# Side-chain substitutions in a minibinder against a Tulasnella lectin

The target is a lectin from Tulasnella sp. JGI-2019a.

Target sequence: MTYTIGVGFFQSNRYPFMIEEKAVWHYANGGTWEGKDGLSYHNWKLTMGGSGTSGALLCRNPMTGDSCCFVLGVHNYKPWCNVVTDLSSSDDATSILSSFYGSGARNQGWVQVQEDKKTTSKGASVQVRFTIADGNSLAADIIIIS

Starting minibinder sequence: GLSEEEVEKIRKALEEARKELEKMLDNPEEVDLAKAEKMLKTAFAILKAIPPLSDLVMSWGELFLRYRKIAKKRARQQ

The predicted pose of the binder on its target:
């Protein structure tokens, strides 16, 4: 059973965050991101081969050094999302995404269901939220204000 | 403030520096990462100081992300 998340990426700032890395995690059925590398304003699409799949978009502001990683997925047939802020130099999209599973430090993060919003240490408001959370054709917005 | 003529001279210099940096990063195994870092820091300082040049932020940002990818790969190989 394929799931898709159409992701709108919106920013209101003079110096944009840019997508630096993408990753997918899955138990069995794979997944892919579609969109343009490096662009901070565009529609992205995560295609997932089944429940138990998720994706990450790791974002960085070249002008300020600020960072965050947006995570979206389906777990037990329900959409979930999270945003991680203030990434360390050792963080990458794959390691952050993996931390939500198994013995990872964030292994209960998928219980957040429709929205997550945080403020970075540099003052950027970073938010991900589902706008269509039912069925297999899902939609979410990523919103950054700084 | 700067005149339109002064801004355009700086724009051309940044565009030439961006082309040079792009050529350097096209050889990822041999690029001088310290030089690339200096070029990036200088460019972003200029872009921050001169608002009419802000249309160049995305193209320099793309080179910054390329630089980071190369730097991280070299750090892992050590």
């Amino acid at each position: 059973m394929t799931y898709t998340i159409g992701v709108g990426f919106f920013q209101s700032n003079r110096y944009p965050f840019m997508i630096e890395e993408k990753a997918v995690w899955h138990y069995a059925n794979g997944g892919t991101w579609e969109g343009k590398d490096g662009l901070s304003y565009h529609n992205w699409k995560l295609t997932m081969g089944g429940s138990g799949t998720s994706g990450a978009l790791l974002c960085r502001n070249p002008m300020t050094g600020d960072s965050c990683c947006f995570v979206l997925g389906v777990h037990n047939y329900k959409p979930w999302c999270n945003v991680v802020t203030d990434l360390s130099s050792s963080d990458d999209a794959t390691s952050i995404l993996s931390s939500f599973y198994g013995s990872g430090a964030r292994n209960q993060g998928w219980v957040q269901v429709q929205e997550d919003k945080k403020t970075t240490s540099k003052g950027a408001s970073v938010q991900v939220r589902f706008t269509i959370a039912d069925g297999n054709s899902l939609a979410a917005d990523i919103i950054i204000i700084s | 403030g700067l005149s339109e003529e002064e801004v355009e001279k700086i724009r051309k210099a940044l565009e030439e520096a961006r082309k040079e940096l792009e050529k350097m990063l096209d050889n990822p195994e041999e690029v001088d990462l310290a030089k690339a870092e200096k070029m990036l820091k200088t460019a972003f300082a200029i872009l921050k100081a001169i608002p009419p040049l802000s249309d160049l932020v995305m193209s320099w940002g793309e080179l910054f992300l390329r630089y980071r990818k190369i730097a991280k790969k070299r750090a892992r190989q050590q």

All structures and binding effects here are computed rather than measured, and they may be mistaken.

## 1. L47A

The first variant carries L47A in helix 2 of the binder, and predicted affinity decreases. L47 only grazes target Y15 and M63, yet with alanine the calculation cannot place the binder reliably. Such light contacts do not explain the loss, although leucine may also help support the binder's own fold. The starting design remains the incumbent.

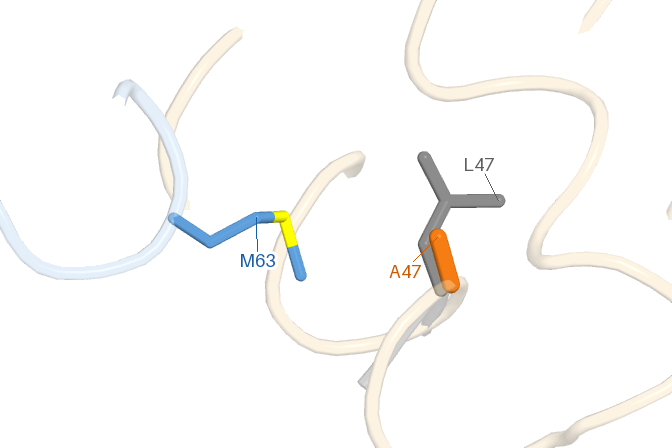
L47A beside target M63, with the old side chain in gray, the new one in orange and the target in blue. The close-ups each come from a single predicted structure, whose polar contacts are dashed; a bond that most other predictions lack is treated as absent in the text.

## 2. F64Y

With F64Y, in helix 3, predicted affinity is essentially unchanged. Both rings rest against target R60 and P62, and the added hydroxyl finds no new partner. The shared aromatic ring seems to do the work, and the incumbent keeps F64.

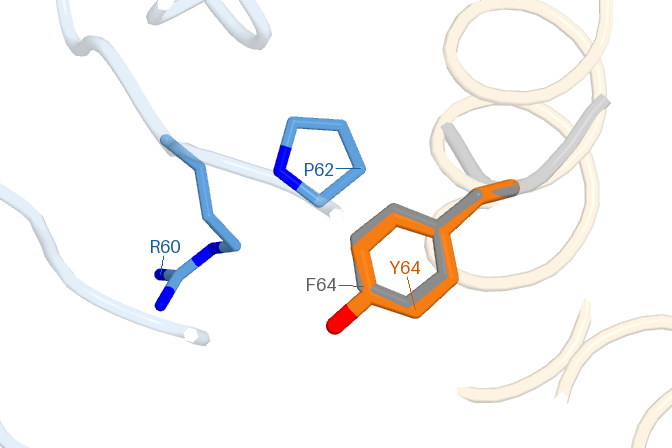
F64Y with target R60 and P62.

## 3. L65I

The substitution L65I, also in helix 3, is disfavored by the calculation. L65 lies against M18 and E20 on a strand of the target, whereas the isoleucine variant has no dependable binding mode. Isoleucine is just as hydrophobic but branches closer to the backbone, which may suit both the helix and this surface less well. The incumbent stands.

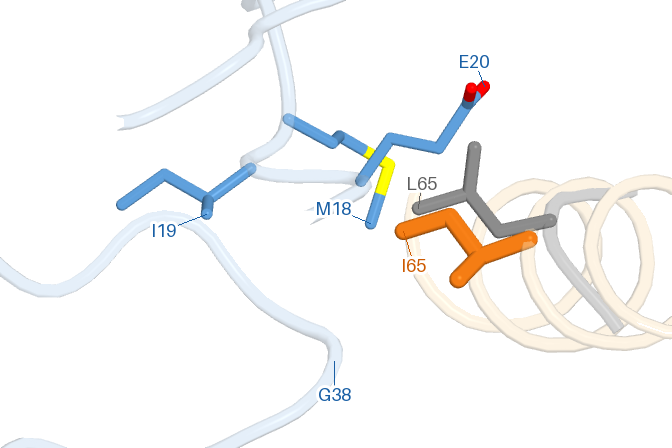
L65I with target M18, I19, E20 and G38.

## 4. L47Y

L47Y lowers predicted affinity. In place of leucine's light contact with target Y15 and M63, the backbone at position 47 hydrogen-bonds to Y15. Farther away, binder K72 gains a salt bridge to target E20, while binder R76 loses its bridge to target D92. The larger side chain may shift how the binder sits, and it is not kept.

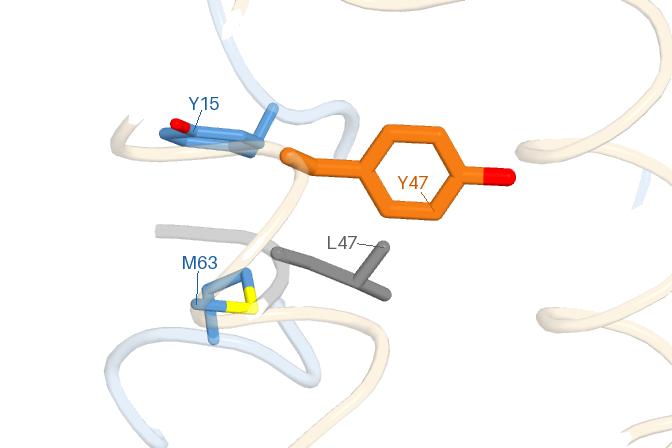
L47Y with target Y15 and M63.

## 5. F44W

Predicted affinity decreases with F44W, in helix 2. Tryptophan covers target P62 and M63 as phenylalanine does, but binder V57 loses contact with target M63, and binder M58 with target P16. The bulkier ring plausibly holds these neighbors away from the surface, so an unchanged local contact can hide a cost elsewhere. F44 stays.

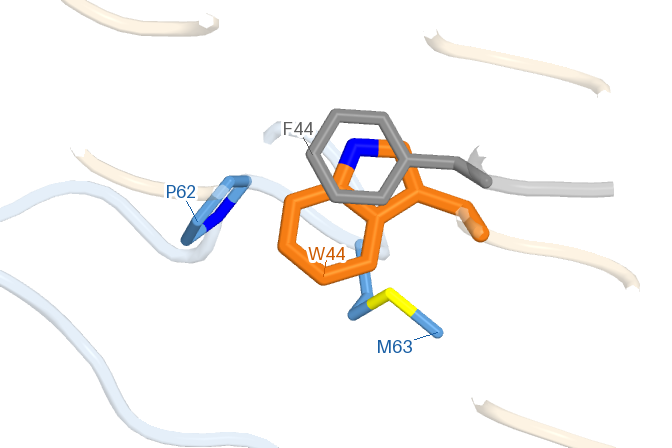
F44W with target P62 and M63.

## 6. R68H

R68H, in helix 3, is strongly disfavored by the calculation. In the incumbent, R68 forms a salt bridge with target E20 and lies along both E20 and R60, despite the latter's like charge. With histidine, the binder's placement becomes uncertain. Being shorter and mostly neutral, histidine probably cannot sustain the bridge, and the variant is dropped.

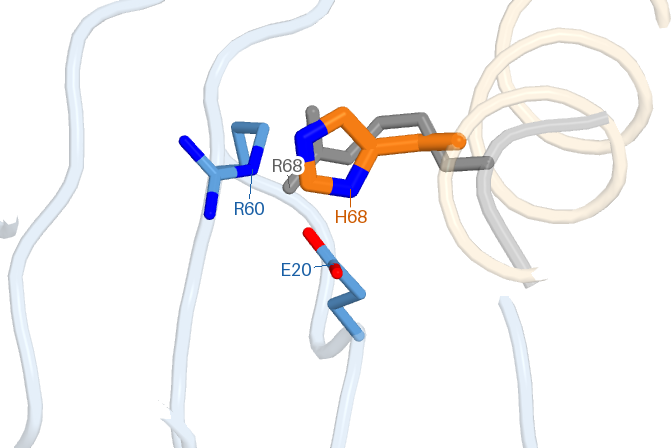
R68H with target E20 and R60.

## 7. L65Y

For L65Y, predicted affinity falls sharply. Leucine's contact with target M18 and E20 gives way to a complex that cannot be modelled with confidence. Tyrosine adds both a ring and a hydroxyl, which is costly to bury without a partner, and this variant alone cannot separate their effects. The incumbent retains L65.

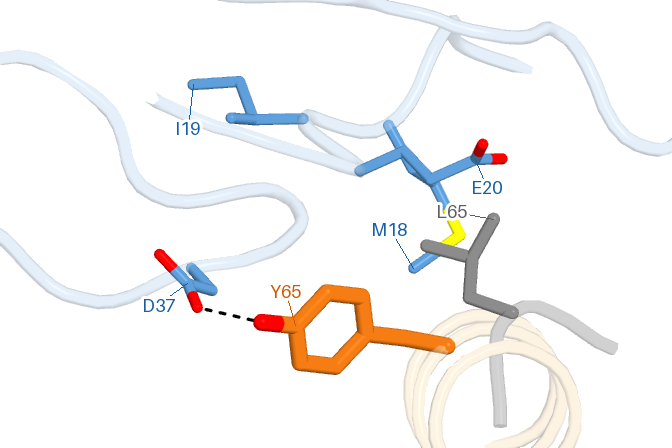
L65Y with target M18, I19, E20 and D37.

## 8. R68N

The variant R68N shows a large decrease in predicted affinity, and no reliable binding geometry emerges. Asparagine can form hydrogen bonds, but it has neither the length nor the charge with which arginine engages target E20. Polarity alone appears insufficient, so R68 remains.

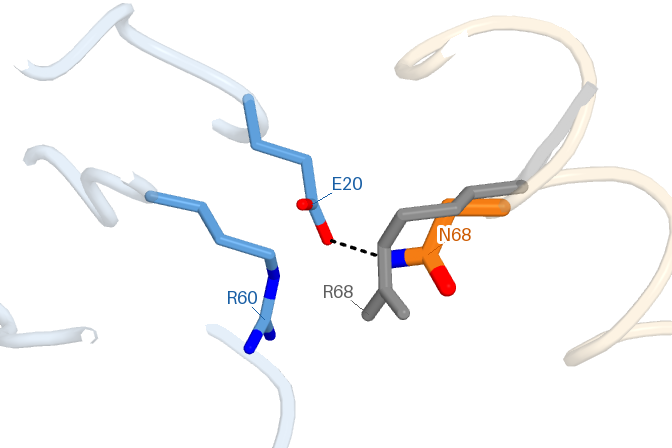
R68N with target E20 and R60.

## 9. R68Q

R68Q is heavily disfavored by the calculation. Glutamine reaches farther than asparagine, yet the binder again lacks a well-defined position. Removing the positive charge next to target R60 evidently does not make up for giving up the salt bridge to target E20. The incumbent is unchanged.

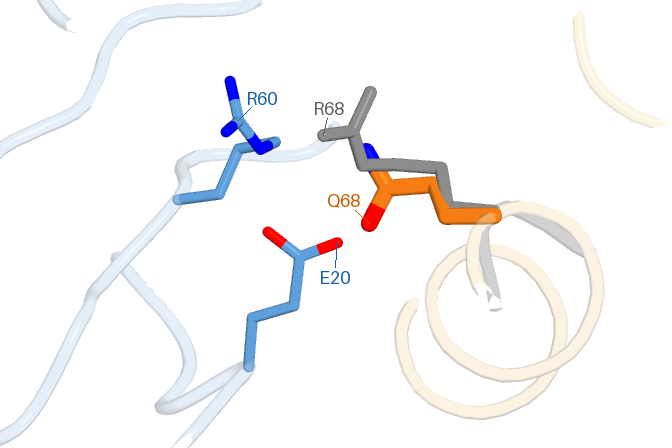
R68Q with target E20 and R60, shown with the variant superimposed on the incumbent's pose.

## 10. R68Y

With R68Y, predicted affinity drops steeply. Tyrosine could in principle stack against target R60 and donate a hydrogen bond to target E20, but the calculation finds no convincing arrangement. Size and a polar tip seem a poor replacement for a flexible, positively charged side chain. Arginine is retained.

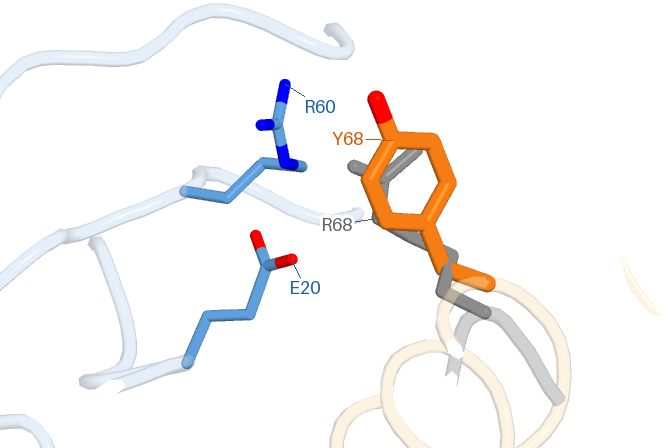
R68Y with target E20 and R60.

## 11. L65F

L65F increases predicted affinity. Phenylalanine preserves leucine's contacts with target M18 and E20 and extends to I19 and R60. Elsewhere, binder L47 settles against target M63, binder V57 takes over from M58 in touching target P16, and binder K72 hydrogen-bonds to the backbone of target D91.

A flat, nonpolar ring probably covers this part of the target's strands more fully than leucine does. Since L65Y differs only by a hydroxyl, that group now looks like the cause of its predicted loss. The L65F variant becomes the incumbent.

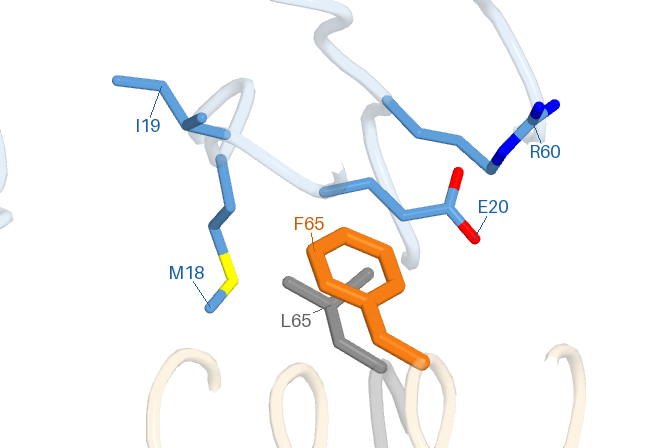
L65F with target M18, I19, E20 and R60.

## 12. K48A

On the new incumbent, K48A in helix 2 reduces predicted affinity. K48 lies against target M63 and hydrogen-bonds to its backbone, whereas alanine only brushes that residue. The bond from binder K72 to target D91 also disappears. Lysine appears useful for both its hydrocarbon stem and its amino group, and it is kept.

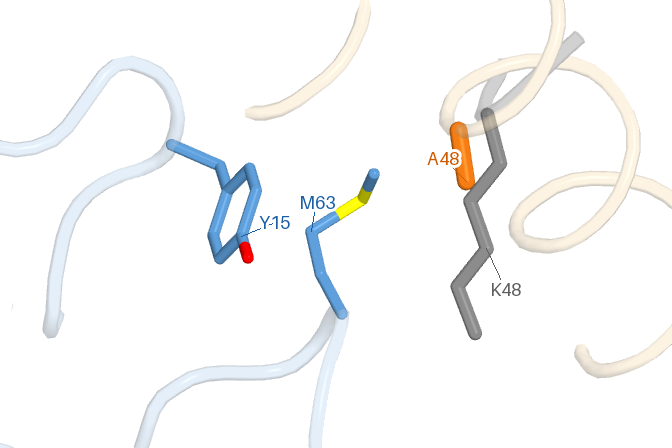
K48A with target Y15 and M63.

## 13. L47Y

L47Y, now in the presence of F65, is again disfavored by the calculation. Leucine sits against target M63, while tyrosine makes only glancing contact with target R14, Y15 and M63. Binder K48 also loses its hydrogen bond to the M63 backbone. With alanine disfavored too, a medium-sized nonpolar residue seems to fit best, and L47 stays.

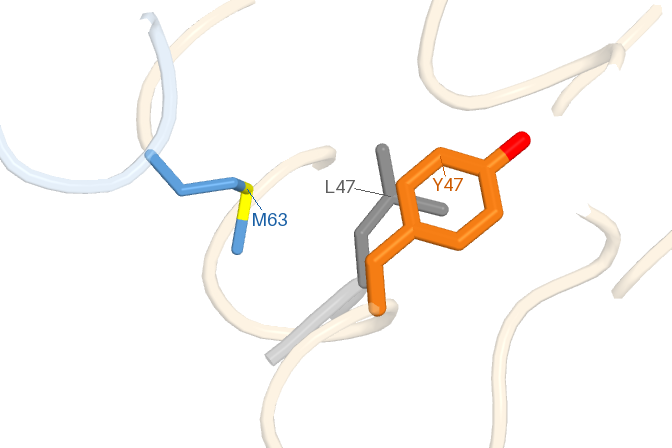
L47Y with target M63.

## 14. F65W

Predicted affinity decreases greatly with F65W. Phenylalanine spans target M18, I19, E20 and R60, but the tryptophan variant cannot be positioned with any certainty. The wider ring system, with its polar NH, probably exceeds what this site accepts. The incumbent keeps F65.

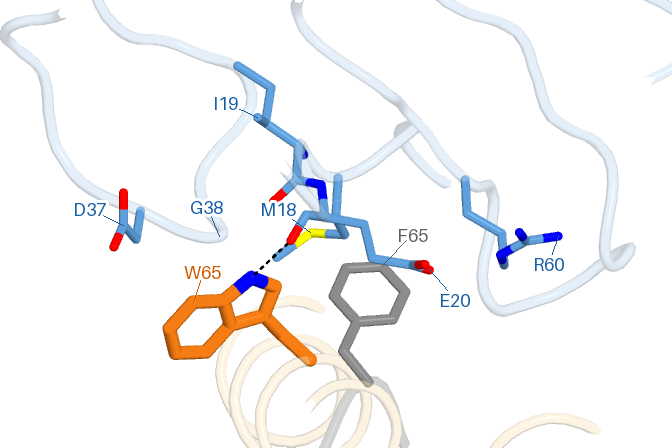
F65W with target M18, I19, E20, D37, G38 and R60.

## 15. K72M

The substitution K72M, in helix 3, causes a large fall in predicted affinity. Lysine donates a hydrogen bond to the backbone of target D91, whereas methionine merely skims target S89. New contacts appear, a hydrogen bond from the binder's K48 backbone to target Y15 and packing of binder P51 against target R14, but they do not compensate. Target D91 and D92 make this loop acidic, so the lost charge may matter as well as the lost bond. K72 remains.

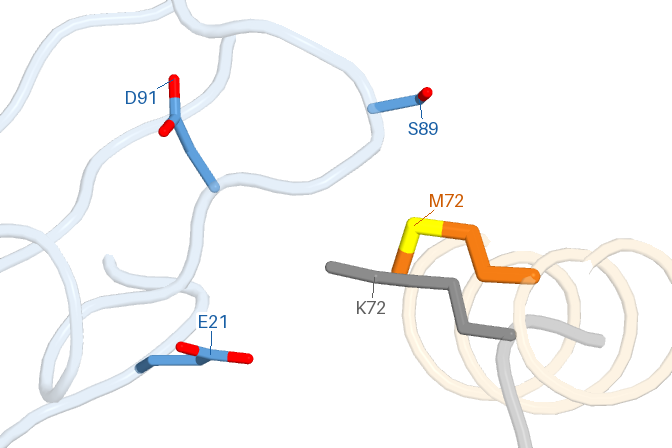
K72M with target E21, S89 and D91.

## 16. E62V

E62V, in helix 3, leaves predicted affinity about where it was. Binder E62 sits near the like charge of target D37, and valine removes that pairing while only lightly touching target M18. The repulsion may be weak, or its relief may be offset by valine's poorer fit to a helix. The incumbent is retained.

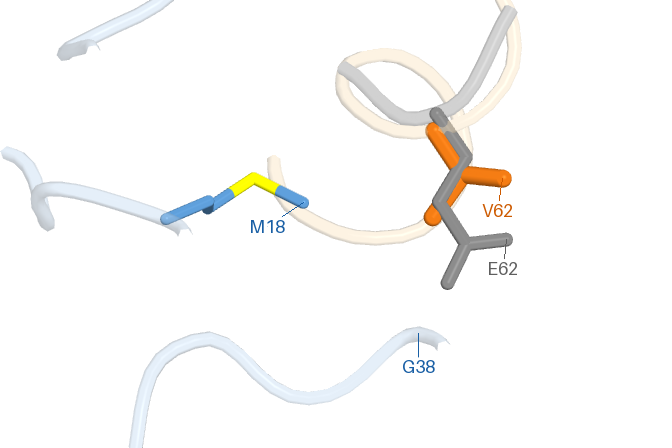
E62V with target M18 and G38.

## 17. R68E

The calculation strongly disfavors R68E. Reversing the charge might seem to complement target R60, but it also replaces the salt bridge to target E20 with a likely repulsion, and no trustworthy complex results. Together with the other substitutions at this position, this suggests that pairing with E20 matters more than avoiding R60. R68 stays.

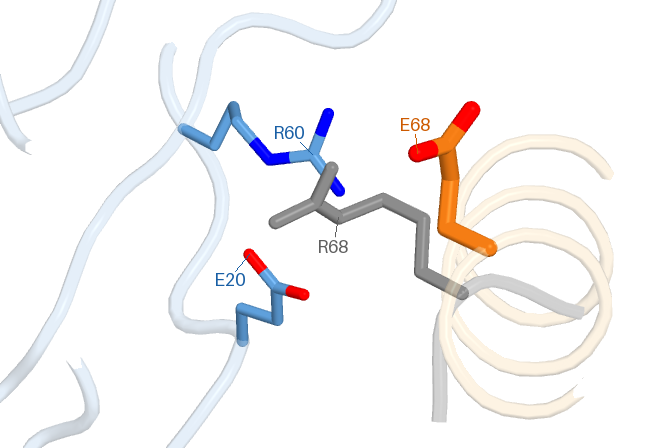
R68E with target E20 and R60.

## 18. V57Y

With V57Y, in helix 3, predicted affinity increases greatly. Valine touches target P16 and M63. Tyrosine keeps these contacts, reaches target Y15, M18 and P62, and hydrogen-bonds to target N61 and the backbone of P16. Nearby, binder S54 comes to rest on target R14 and Y15, and the backbone of binder L47 bonds to Y15. These gains come at the expense of L47's packing against target M63 and binder K48's hydrogen bond to it.

The ring appears to fill space that valine leaves open between the target's loops, with polar partners available for the hydroxyl. That would explain why tyrosine is favored here but not at position 65. This variant, carrying L65F/V57Y, becomes the incumbent.

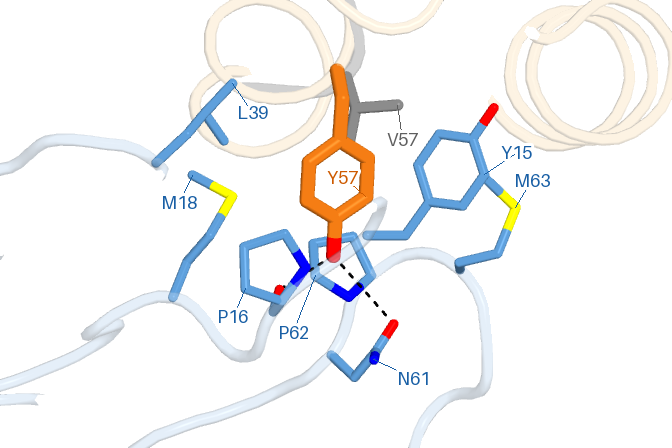
V57Y with target Y15, P16, M18, L39, N61, P62 and M63.

## 19. E62S

E62S makes no appreciable difference to predicted affinity. Glutamate now lies against target M18 and is still close to target D37. Serine removes the like charge but keeps only slight contact with M18, while binder M58 gains contact with D37. As with valine, little seems to depend on this side chain, and the incumbent keeps E62.

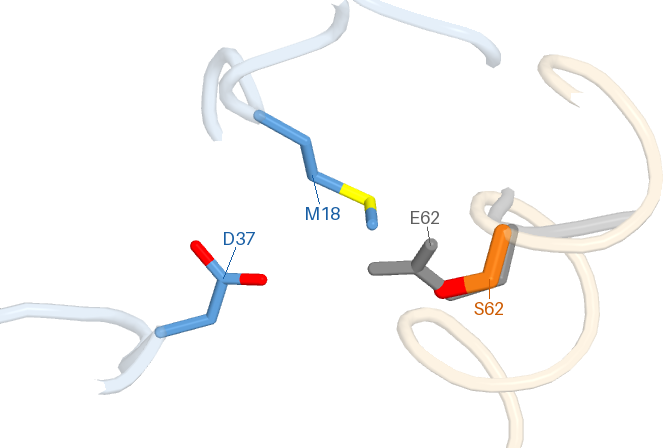
E62S with target M18 and D37.

## The resulting design

The best design overall is L65F/V57Y. Its predicted affinity is far higher than that of the starting design, and its interface is modelled with confidence.

Final sequence: GLSEEEVEKIRKALEEARKELEKMLDNPEEVDLAKAEKMLKTAFAILKAIPPLSDLYMSWGELFFRYRKIAKKRARQQ

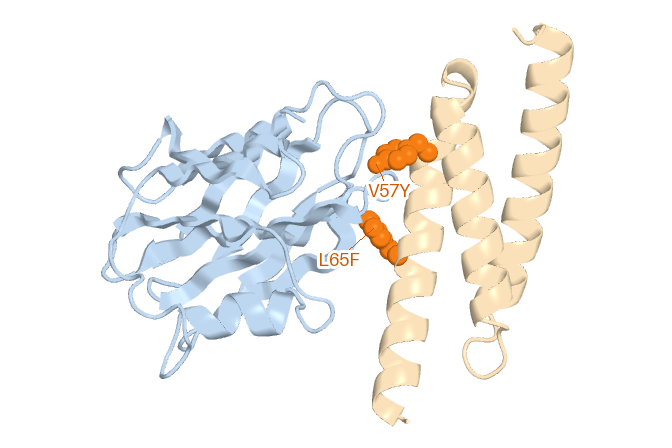
The final complex, with the target in pale blue, the binder in pale orange and the side chains that differ from the start as orange spheres.

## What this target wants from a binder

The predictions favor a core of aromatic residues on helix 3, each matched to its site. Binder position 57 favors tyrosine, which contacts the target's Y15, P16, M18, P62 and M63 and finds hydrogen bonds at P16 and N61. Position 65 favors phenylalanine, lying across target M18, I19, E20, R60 and P62. Leucine is second best there, isoleucine is disfavored, and tyrosine and tryptophan are strongly disfavored.

Beside this core, the calculation favors long, positively charged side chains. Binder R68 pairs with target E20, and every replacement tried brings a large predicted loss, even though arginine sits near target R60. Binder K72 reaches the backbone of target D91, and methionine is a poor stand-in despite its similar length.

On helix 2, the predictions favor keeping F44 against target P62 and M63, K48 against M63, and L47 beside Y15. Enlarging F44 or L47 is disfavored, as is trimming L47 or K48 to alanine. There is more freedom on helix 3 at position 64, which accepts phenylalanine or tyrosine, and at position 62, where removing the negative charge brings no predicted gain. Overall, the calculation favors added bulk only where there seems to be room for it, with partners for buried polar groups and the positive charges at 68 and 72 left in place.